# Side-chain edits at the interface of a minibinder and odorant-binding protein 43

The surface that the binder covered on odorant-binding protein 43, from *Bradysia*, was made of helices and loops, with aromatic and aliphatic side chains lying among polar and charged ones. The 69-residue minibinder met it with two strands and their neighbouring loops and helices.

Target sequence: MKHCLVVLCWIAAVLADEWTVKHSSDLKLARSKCATTLNVPDDAFSNYQQRIFSDSDPLAKAYIGCVFKELGVFGDNGFYVDRVVSQFVTEPADAARLEKCSEKIDTDTSDDIWAFRAFRCFTKVNEPEFYMQLDMTD

Starting binder sequence: METLADLIASGRFLFMNRYGFFVDLEEVARVAREHGIDPSKMTLEELREFIRENYFGSPEKRREFARRQ

Structure prediction before any mutation:
Amino acid sequence: MKHCLVVLCWIAAVLADEWTVKHSSDLKLARSKCATTLNVPDDAFSNYQQRIFSDSDPLAKAYIGCVFKELGVFGDNGFYVDRVVSQFVTEPADAARLEKCSEKIDTDTSDDIWAFRAFRCFTKVNEPEFYMQLDMTD
Amino acid sequence: METLADLIASGRFLFMNRYGFFVDLEEVARVAREHGIDPSKMTLEELREFIRENYFGSPEKRREFARRQ
Repeated sequence: MKHCLVVLCWIAAVLADEWTVKHSSDLKLARSKCATTLNVPDDAFSNYQQRIFSDSDPLAKAYIGCVFKELGVFGDNGFYVDRVVSQFVTEPADAARLEKCSEKIDTDTSDDIWAFRAFRCFTKVNEPEFYMQLDMTD
Repeated sequence: METLADLIASGRFLFMNRYGFFVDLEEVARVAREHGIDPSKMTLEELREFIRENYFGSPEKRREFARRQ
């Protein structure tokens, strides 16, 4: 009976398509797919590649939301926080920050708004200084 | 202390910088080896410096990197 339970767990895991950490090629594909699906104009896409986002641009928010969904870190119930941490943590101290950024707050009135706010929180991007600091000295 | 090789071995394939750019750590390891740098000895601080210099060290490098995002 124990061996039957172990086999059933293996079969269920295979059939459920377990999430795995994404590589650069997966991200590139997600971005291309999202730009196509959302009909992102070339000039807007160029801005998004440079991380030039307007807070009043719903397309930018939808684009970020789409990319996070394609990476499997955002879904029907919001962020999969364990996946966010696995995907984006470089140093152990980042885990708590990323987890806090993922939490839904009262101003997250849609998935797109939530995802975009979280993205800015993940990266510590601040509106006025972000574009002036494209001297990317991280 | 973790190294670039340790990060990759533990499933860390993307480095997300504070400006929202994603750097391919597998590519960084390949490029480091081409320059004679052993990823198993590259600390996180050295990794940040290597990324900064190789991808963000000039306006042209930054524009080229952004086009790949």

All structures were computed, and every judgement of binding came from a predicted score for the interface, not from a measurement. Each variant was made from, and compared with, the best design so far, termed the reference. Initially this was the starting design.

## Phe22→Tyr

Phe22, on the binder's second strand, rested against target Leu27 and Phe88. With tyrosine in its place, the modelled interaction became far weaker. No reliable arrangement of the complex emerged, but a hydroxyl would plausibly be costly to bury between two nonpolar side chains.

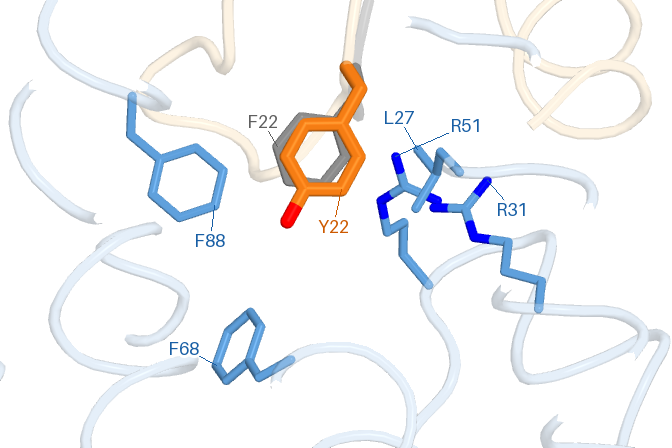
Phe22→Tyr is shown with the old side chain in gray, the new one in orange, and target residues, including Leu27 and Phe88, in blue. Each close-up shows one of several predicted models, with close polar atoms joined by dashes; the description keeps to bonds found in a majority of the models.

## Phe13→Leu/Arg67→Ser

Binder loop residue Phe13 touched target Val21 and His23, while Arg67, in the fourth helix, hydrogen-bonded through its backbone to target Gln49. The variant was far inferior by the score. Leu13 retained only His23, and Ser67 merely grazed Gln49. Among other shifts, binder Glu26 lost its hydrogen bond to target His23, and binder Asp24 gained one to target Ser24. Leucine may have covered too little surface, although the two edits were not separated.

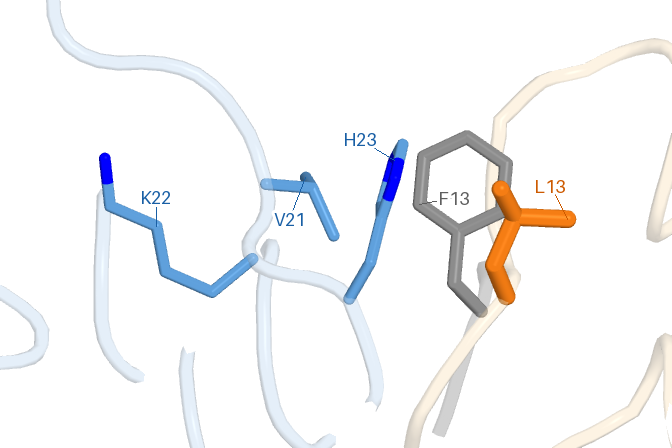
Phe13→Leu is shown beside target Val21, Lys22 and His23.

## Met16→Phe/Tyr19→Gln

Met16, on the binder's first strand, nestled against target Phe88, Phe122 and Thr123, and loop residue Tyr19 met target Phe130, Met136 and Asp138. By the model, replacing both made the design far less likely to bind. Its placement was uncertain. A rigid ring may have fitted poorly where methionine could bend, or glutamine may have lacked the necessary aromatic surface.

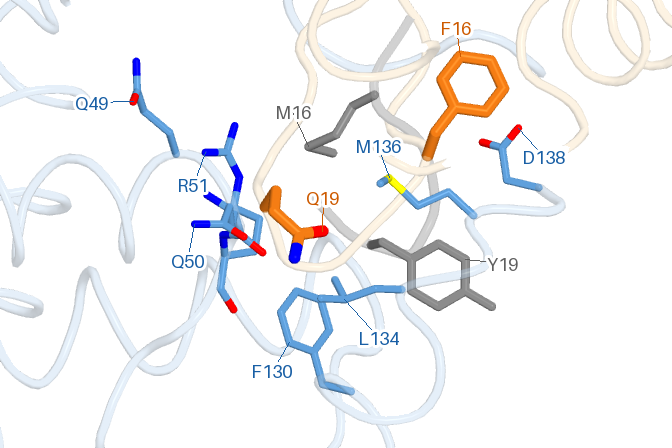
Met16→Phe/Tyr19→Gln is overlaid on the reference pose near target Arg51, Phe130 and Met136.

## Arg52→Tyr

In the binder's third helix, Arg52 lay against target Thr137. The predicted effect of tyrosine was strongly negative, and the complex could not be modelled with confidence. Loss of the positive charge may have mattered, but the original contact did not explain so large a change.

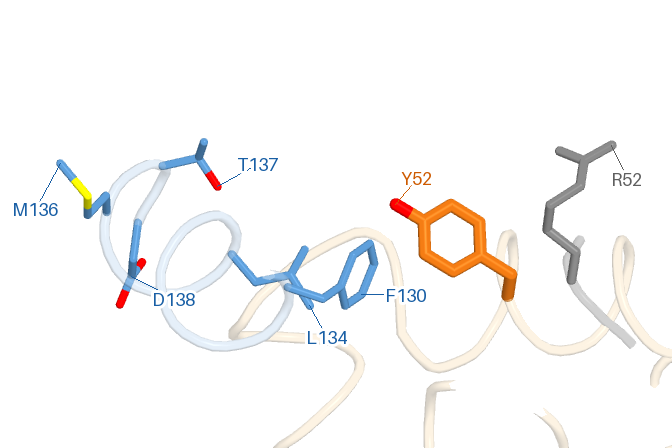
Arg52→Tyr appears with target Met136, Thr137 and Asp138.

## Tyr19→Phe/Phe56→Ile

These edits fell in binder loops, where Tyr19 contacted target Phe130, Met136 and Asp138, and Phe56 brushed Met136. The score placed the variant far below the reference. With no dependable structure, the loss of a hydroxyl could not be distinguished from the loss of a ring as the cause.

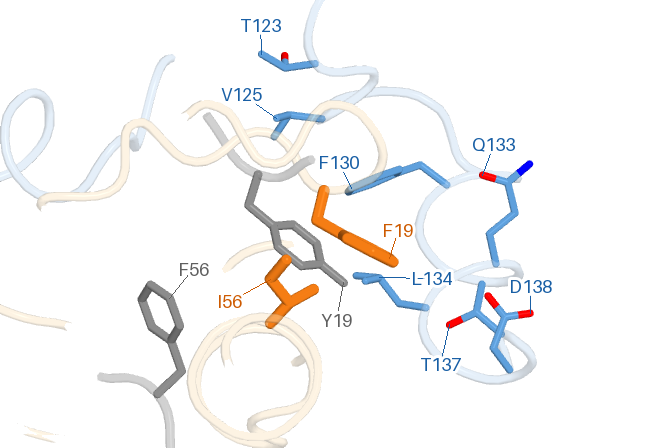
Tyr19→Phe/Phe56→Ile is drawn with target Phe130, Leu134 and Asp138.

## Tyr19→Phe

Alone, this edit removed only the hydroxyl from the binder ring next to target Phe130, Met136 and Asp138. The modelled interaction weakened sharply, leaving no well-defined complex. The hydroxyl therefore seemed important, perhaps for the shape of the loop, although no hydrogen bond from it to the target had been identified.

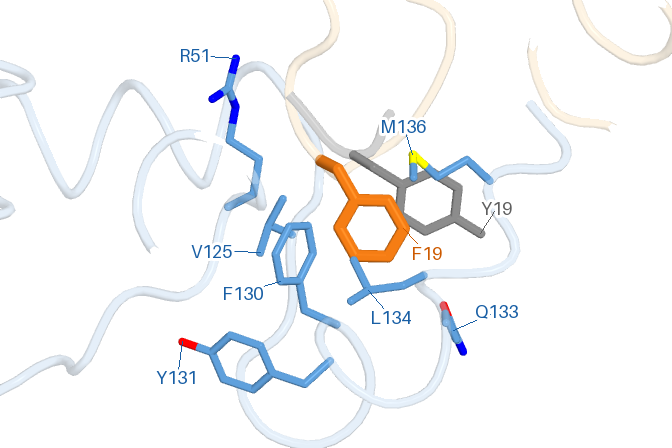
Tyr19→Phe is superimposed on the reference pose beside target Phe130, Leu134 and Met136.

## Phe15→Met/Leu44→Ala

Phe15, on the binder's first strand, leaned on target Thr90, and loop residue Leu44 lightly touched target Thr90 and Glu91. Together the edits had a large negative predicted effect. Met15 still reached Thr90, but Ala44 made no lasting contact. Elsewhere some packing was gained and some lost, and binder Arg62 gave up its hydrogen bond to the backbone of target Leu134. The smaller side chains may have supported the strand less well.

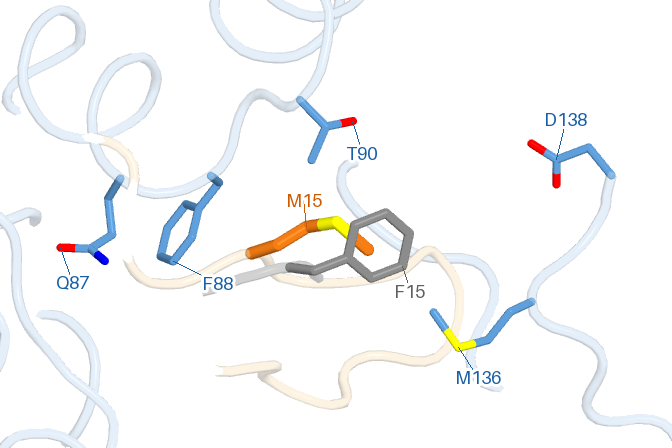
Phe15→Met is shown near target Gln87, Phe88 and Thr90.

## Asn17→Pro/Phe22→Pro

Proline entered both binder strands, replacing Asn17, which touched target Asp138, and Phe22, which touched target Leu27 and Phe88. The model rated this variant much less likely to bind and could not position it reliably. Proline lacks a backbone amide hydrogen, so either edit could have disturbed strand pairing.

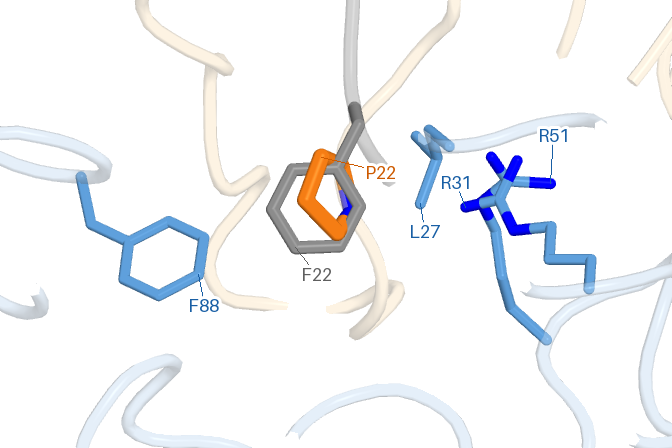
Phe22→Pro appears among target Leu27, Arg31, Arg51 and Phe88.

## Arg18→Tyr/Arg62→Leu

Binder loop residue Arg18 only skimmed the target, around Thr123 and Asp138. Arg62, in the binder's fourth helix, formed a salt bridge with target Asp135 and a hydrogen bond to the backbone of target Leu134. The pair of edits proved greatly inferior by the score. No trustworthy contacts were obtained, but leucine's inability to make either polar interaction may have contributed.

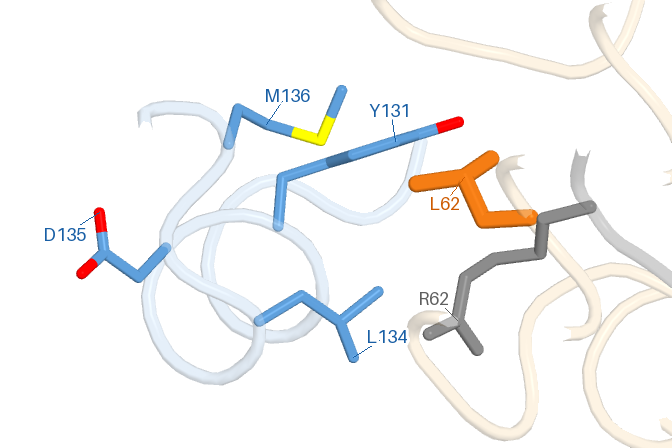
Arg62→Leu is drawn beside target Leu134, Asp135 and Met136.

## Leu44→Lys/Arg52→Asn

In the reference, binder Leu44 was in marginal contact with target Thr90 and Glu91, and binder Arg52 met target Thr137. The variant had a much weaker modelled interaction and no settled binding geometry. These modest contacts offered no clear explanation.

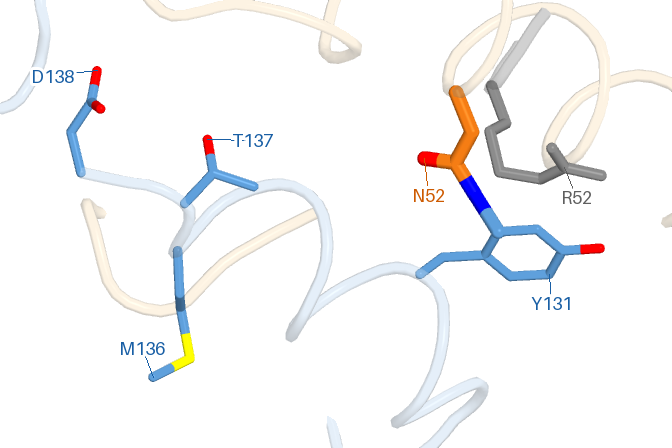
Arg52→Asn is shown with target Met136, Thr137 and Asp138.

## Phe21→Glu/Arg52→Ser

Phe21, on the binder's second strand, lay across target Gln50, Arg51 and Met136; it was replaced together with Arg52, the neighbour of target Thr137. Binding became far less likely, by the model, and the docking was uncertain. Glutamate could in principle have paired with target Arg51, but lost aromatic packing, the edit at position 52, or both may have outweighed any attraction.

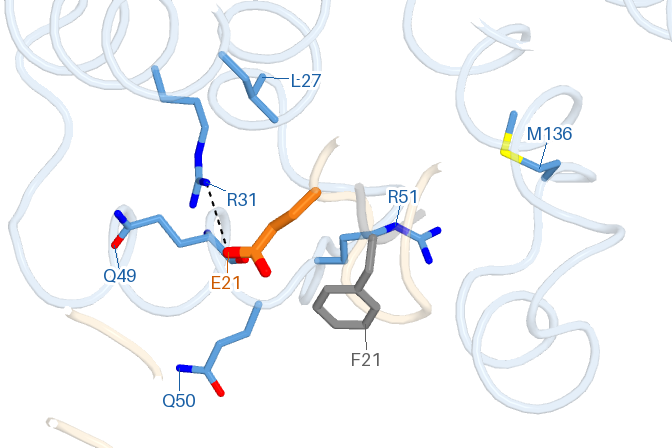
Phe21→Glu appears next to target Gln50, Arg51 and Met136.

## Leu14→Met

Leu14, on the binder's first strand, sat against target His23 and Ser24. The predicted effect of methionine was large and negative. The complex was poorly defined, but since both residues are nonpolar, the result suggested a need for leucine's compact, branched shape.

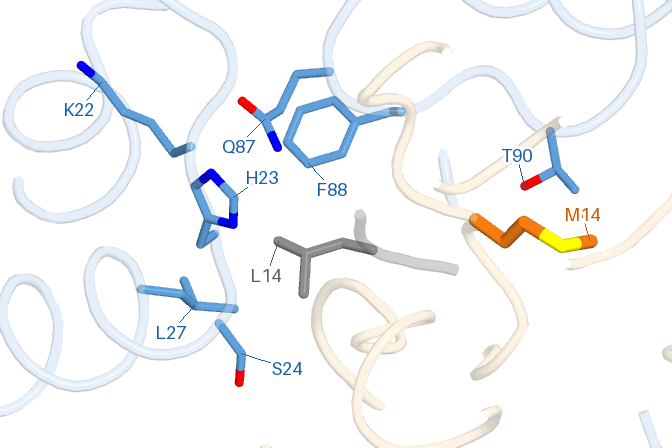
Leu14→Met is overlaid on the reference pose near target His23, Ser24 and Leu27.

## Phe13→Tyr/Arg48→Pro

Binder Phe13 contacted target Val21 and His23, and Arg48, in the third helix, formed a salt bridge with target Glu91. This variant was superior by the score and became the reference, carrying both edits forward.

Tyr13 kept both partners of the original ring, while Pro48 packed against Glu91 in place of the salt bridge. Binder Leu7 and Arg12 gained packing with target Val89, and binder Leu14 with target Gln87, whereas binder Asn17 lost target Asp138. The binder may have settled more closely around Val89, though neither edit could be credited alone.

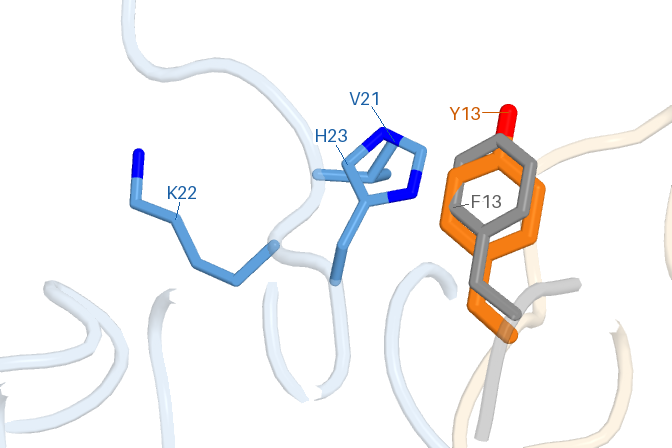
Phe13→Tyr is shown beside target Val21, Lys22 and His23.

## Pro48→Phe

The binder's new proline, lying against target Glu91, was exchanged for phenylalanine. The modelled interaction grew far weaker, and no convincing placement was found. The ring may have been too bulky, or proline's backbone constraint may have been useful. Pro48 was retained.

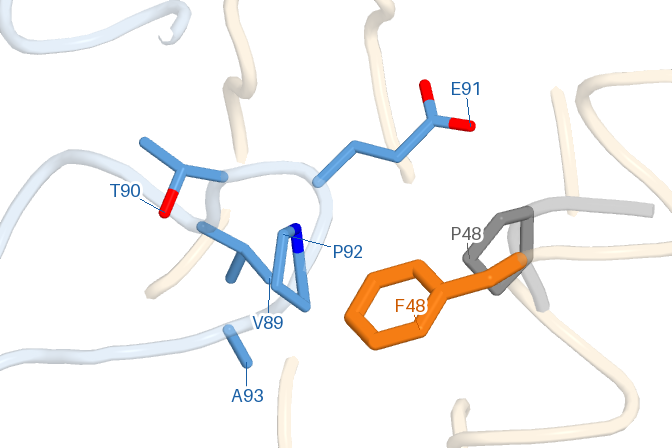
Pro48→Phe is superimposed on the reference pose near target Glu91, Pro92 and Ala93.

## Arg12→Lys

Arg12, in the loop before the binder's first strand, rested on target Val89. Lysine had a positive predicted effect, and this variant became the reference. Lys12 kept the Val89 contact and hydrogen-bonded to the backbone of target Val85 and Ser86. Its ammonium group probably suited the carbonyls exposed near the end of that helix, offsetting lost packing between binder Leu14 and target Gln87 and between binder Arg62 and target Leu134.

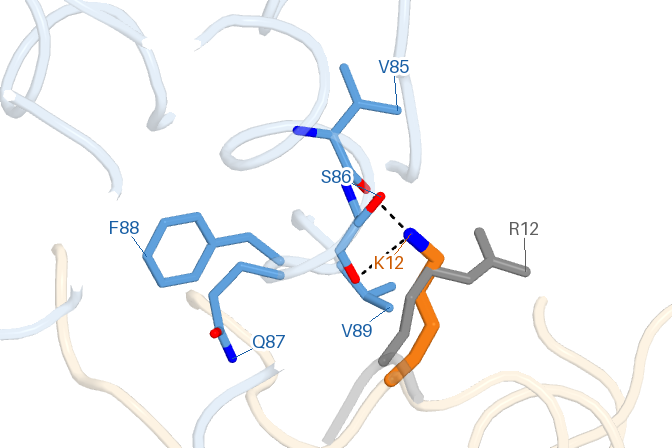
Arg12→Lys is drawn with target Val85, Ser86 and Val89.

## Tyr13→Phe

This edit restored the binder's original ring against target Val21 and His23, with Lys12 and Pro48 still present. The model judged the variant far less likely to bind and gave no reliable complex. The hydroxyl thus appeared important in this background, although the contacts did not show why, and the starting design had docked without it.

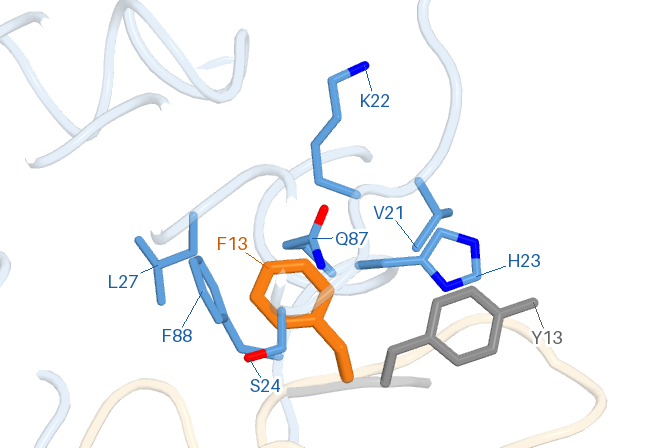
Tyr13→Phe is overlaid on the reference pose beside target Val21, Lys22 and His23.

## Met16→Phe/Phe22→Gln

Binder Met16 now contacted target Phe88, Phe119, Phe122 and Thr123, and shared backbone hydrogen bonds with target Val89 and Glu91. Binder Phe22 met target Leu27, Phe88 and Phe119. Replacing both gave a design far inferior by the score, with an unresolved position on the target. Crowding at position 16 or a polar amide at position 22 could each have disrupted this hydrophobic cluster.

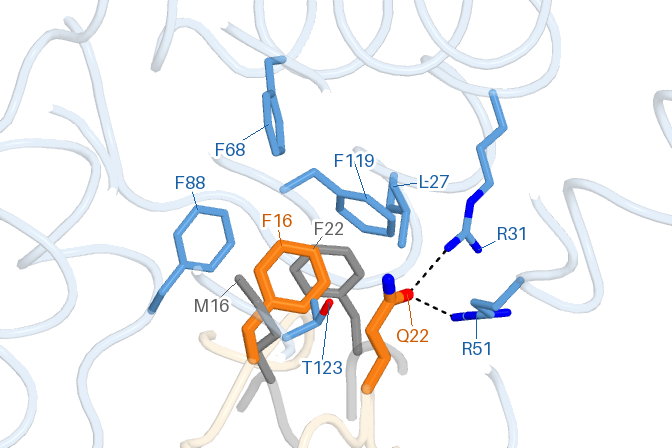
Met16→Phe/Phe22→Gln appears among target Leu27, Phe88, Phe119 and Thr123.

## Arg12→Lys/Phe13→Tyr/Arg48→Pro and the preferences of the target

The best design overall carried these three edits and was, by the model, far more likely to bind than the starting design, with a confidently predicted interface.

Final binder sequence: METLADLIASGKYLFMNRYGFFVDLEEVARVAREHGIDPSKMTLEELPEFIRENYFGSPEKRREFARRQ

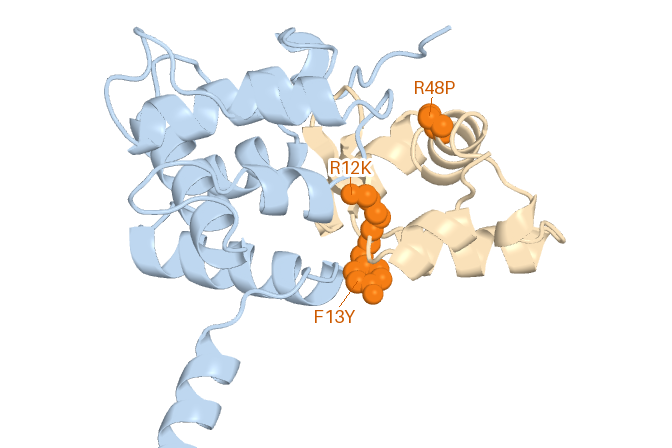
The whole final complex is shown with the target in pale blue, the binder in pale orange, and the side chains that differ from the start as orange spheres.

The predictions favored a binder whose first strand paired with the target backbone at Val89 and Glu91, and whose nonpolar side chains covered target Leu27, Phe88, Phe119 and Phe122. Branched Leu14, flexible Met16 and aromatic Phe22 formed that core, flanked by binder Phe15 and Phe21, although of these only positions 14 and 22 were edited alone. Around it, the model preferred lysine at binder position 12 for the backbone of target Val85 and Ser86, tyrosine at 13 against target Val21 and His23, and tyrosine at 19 against target Phe130. Binder Pro48 and Arg52 both met target Glu91 in the final complex, the arginine through a salt bridge.

The predictions argued against a hydroxyl at binder position 22, methionine at 14, removal of the hydroxyl at 13 or 19, and aromatic rings at 48 or 52. Paired edits also cautioned, less directly, against phenylalanine at 16, proline in the strands, and polar replacements for the aromatic residues of the second strand.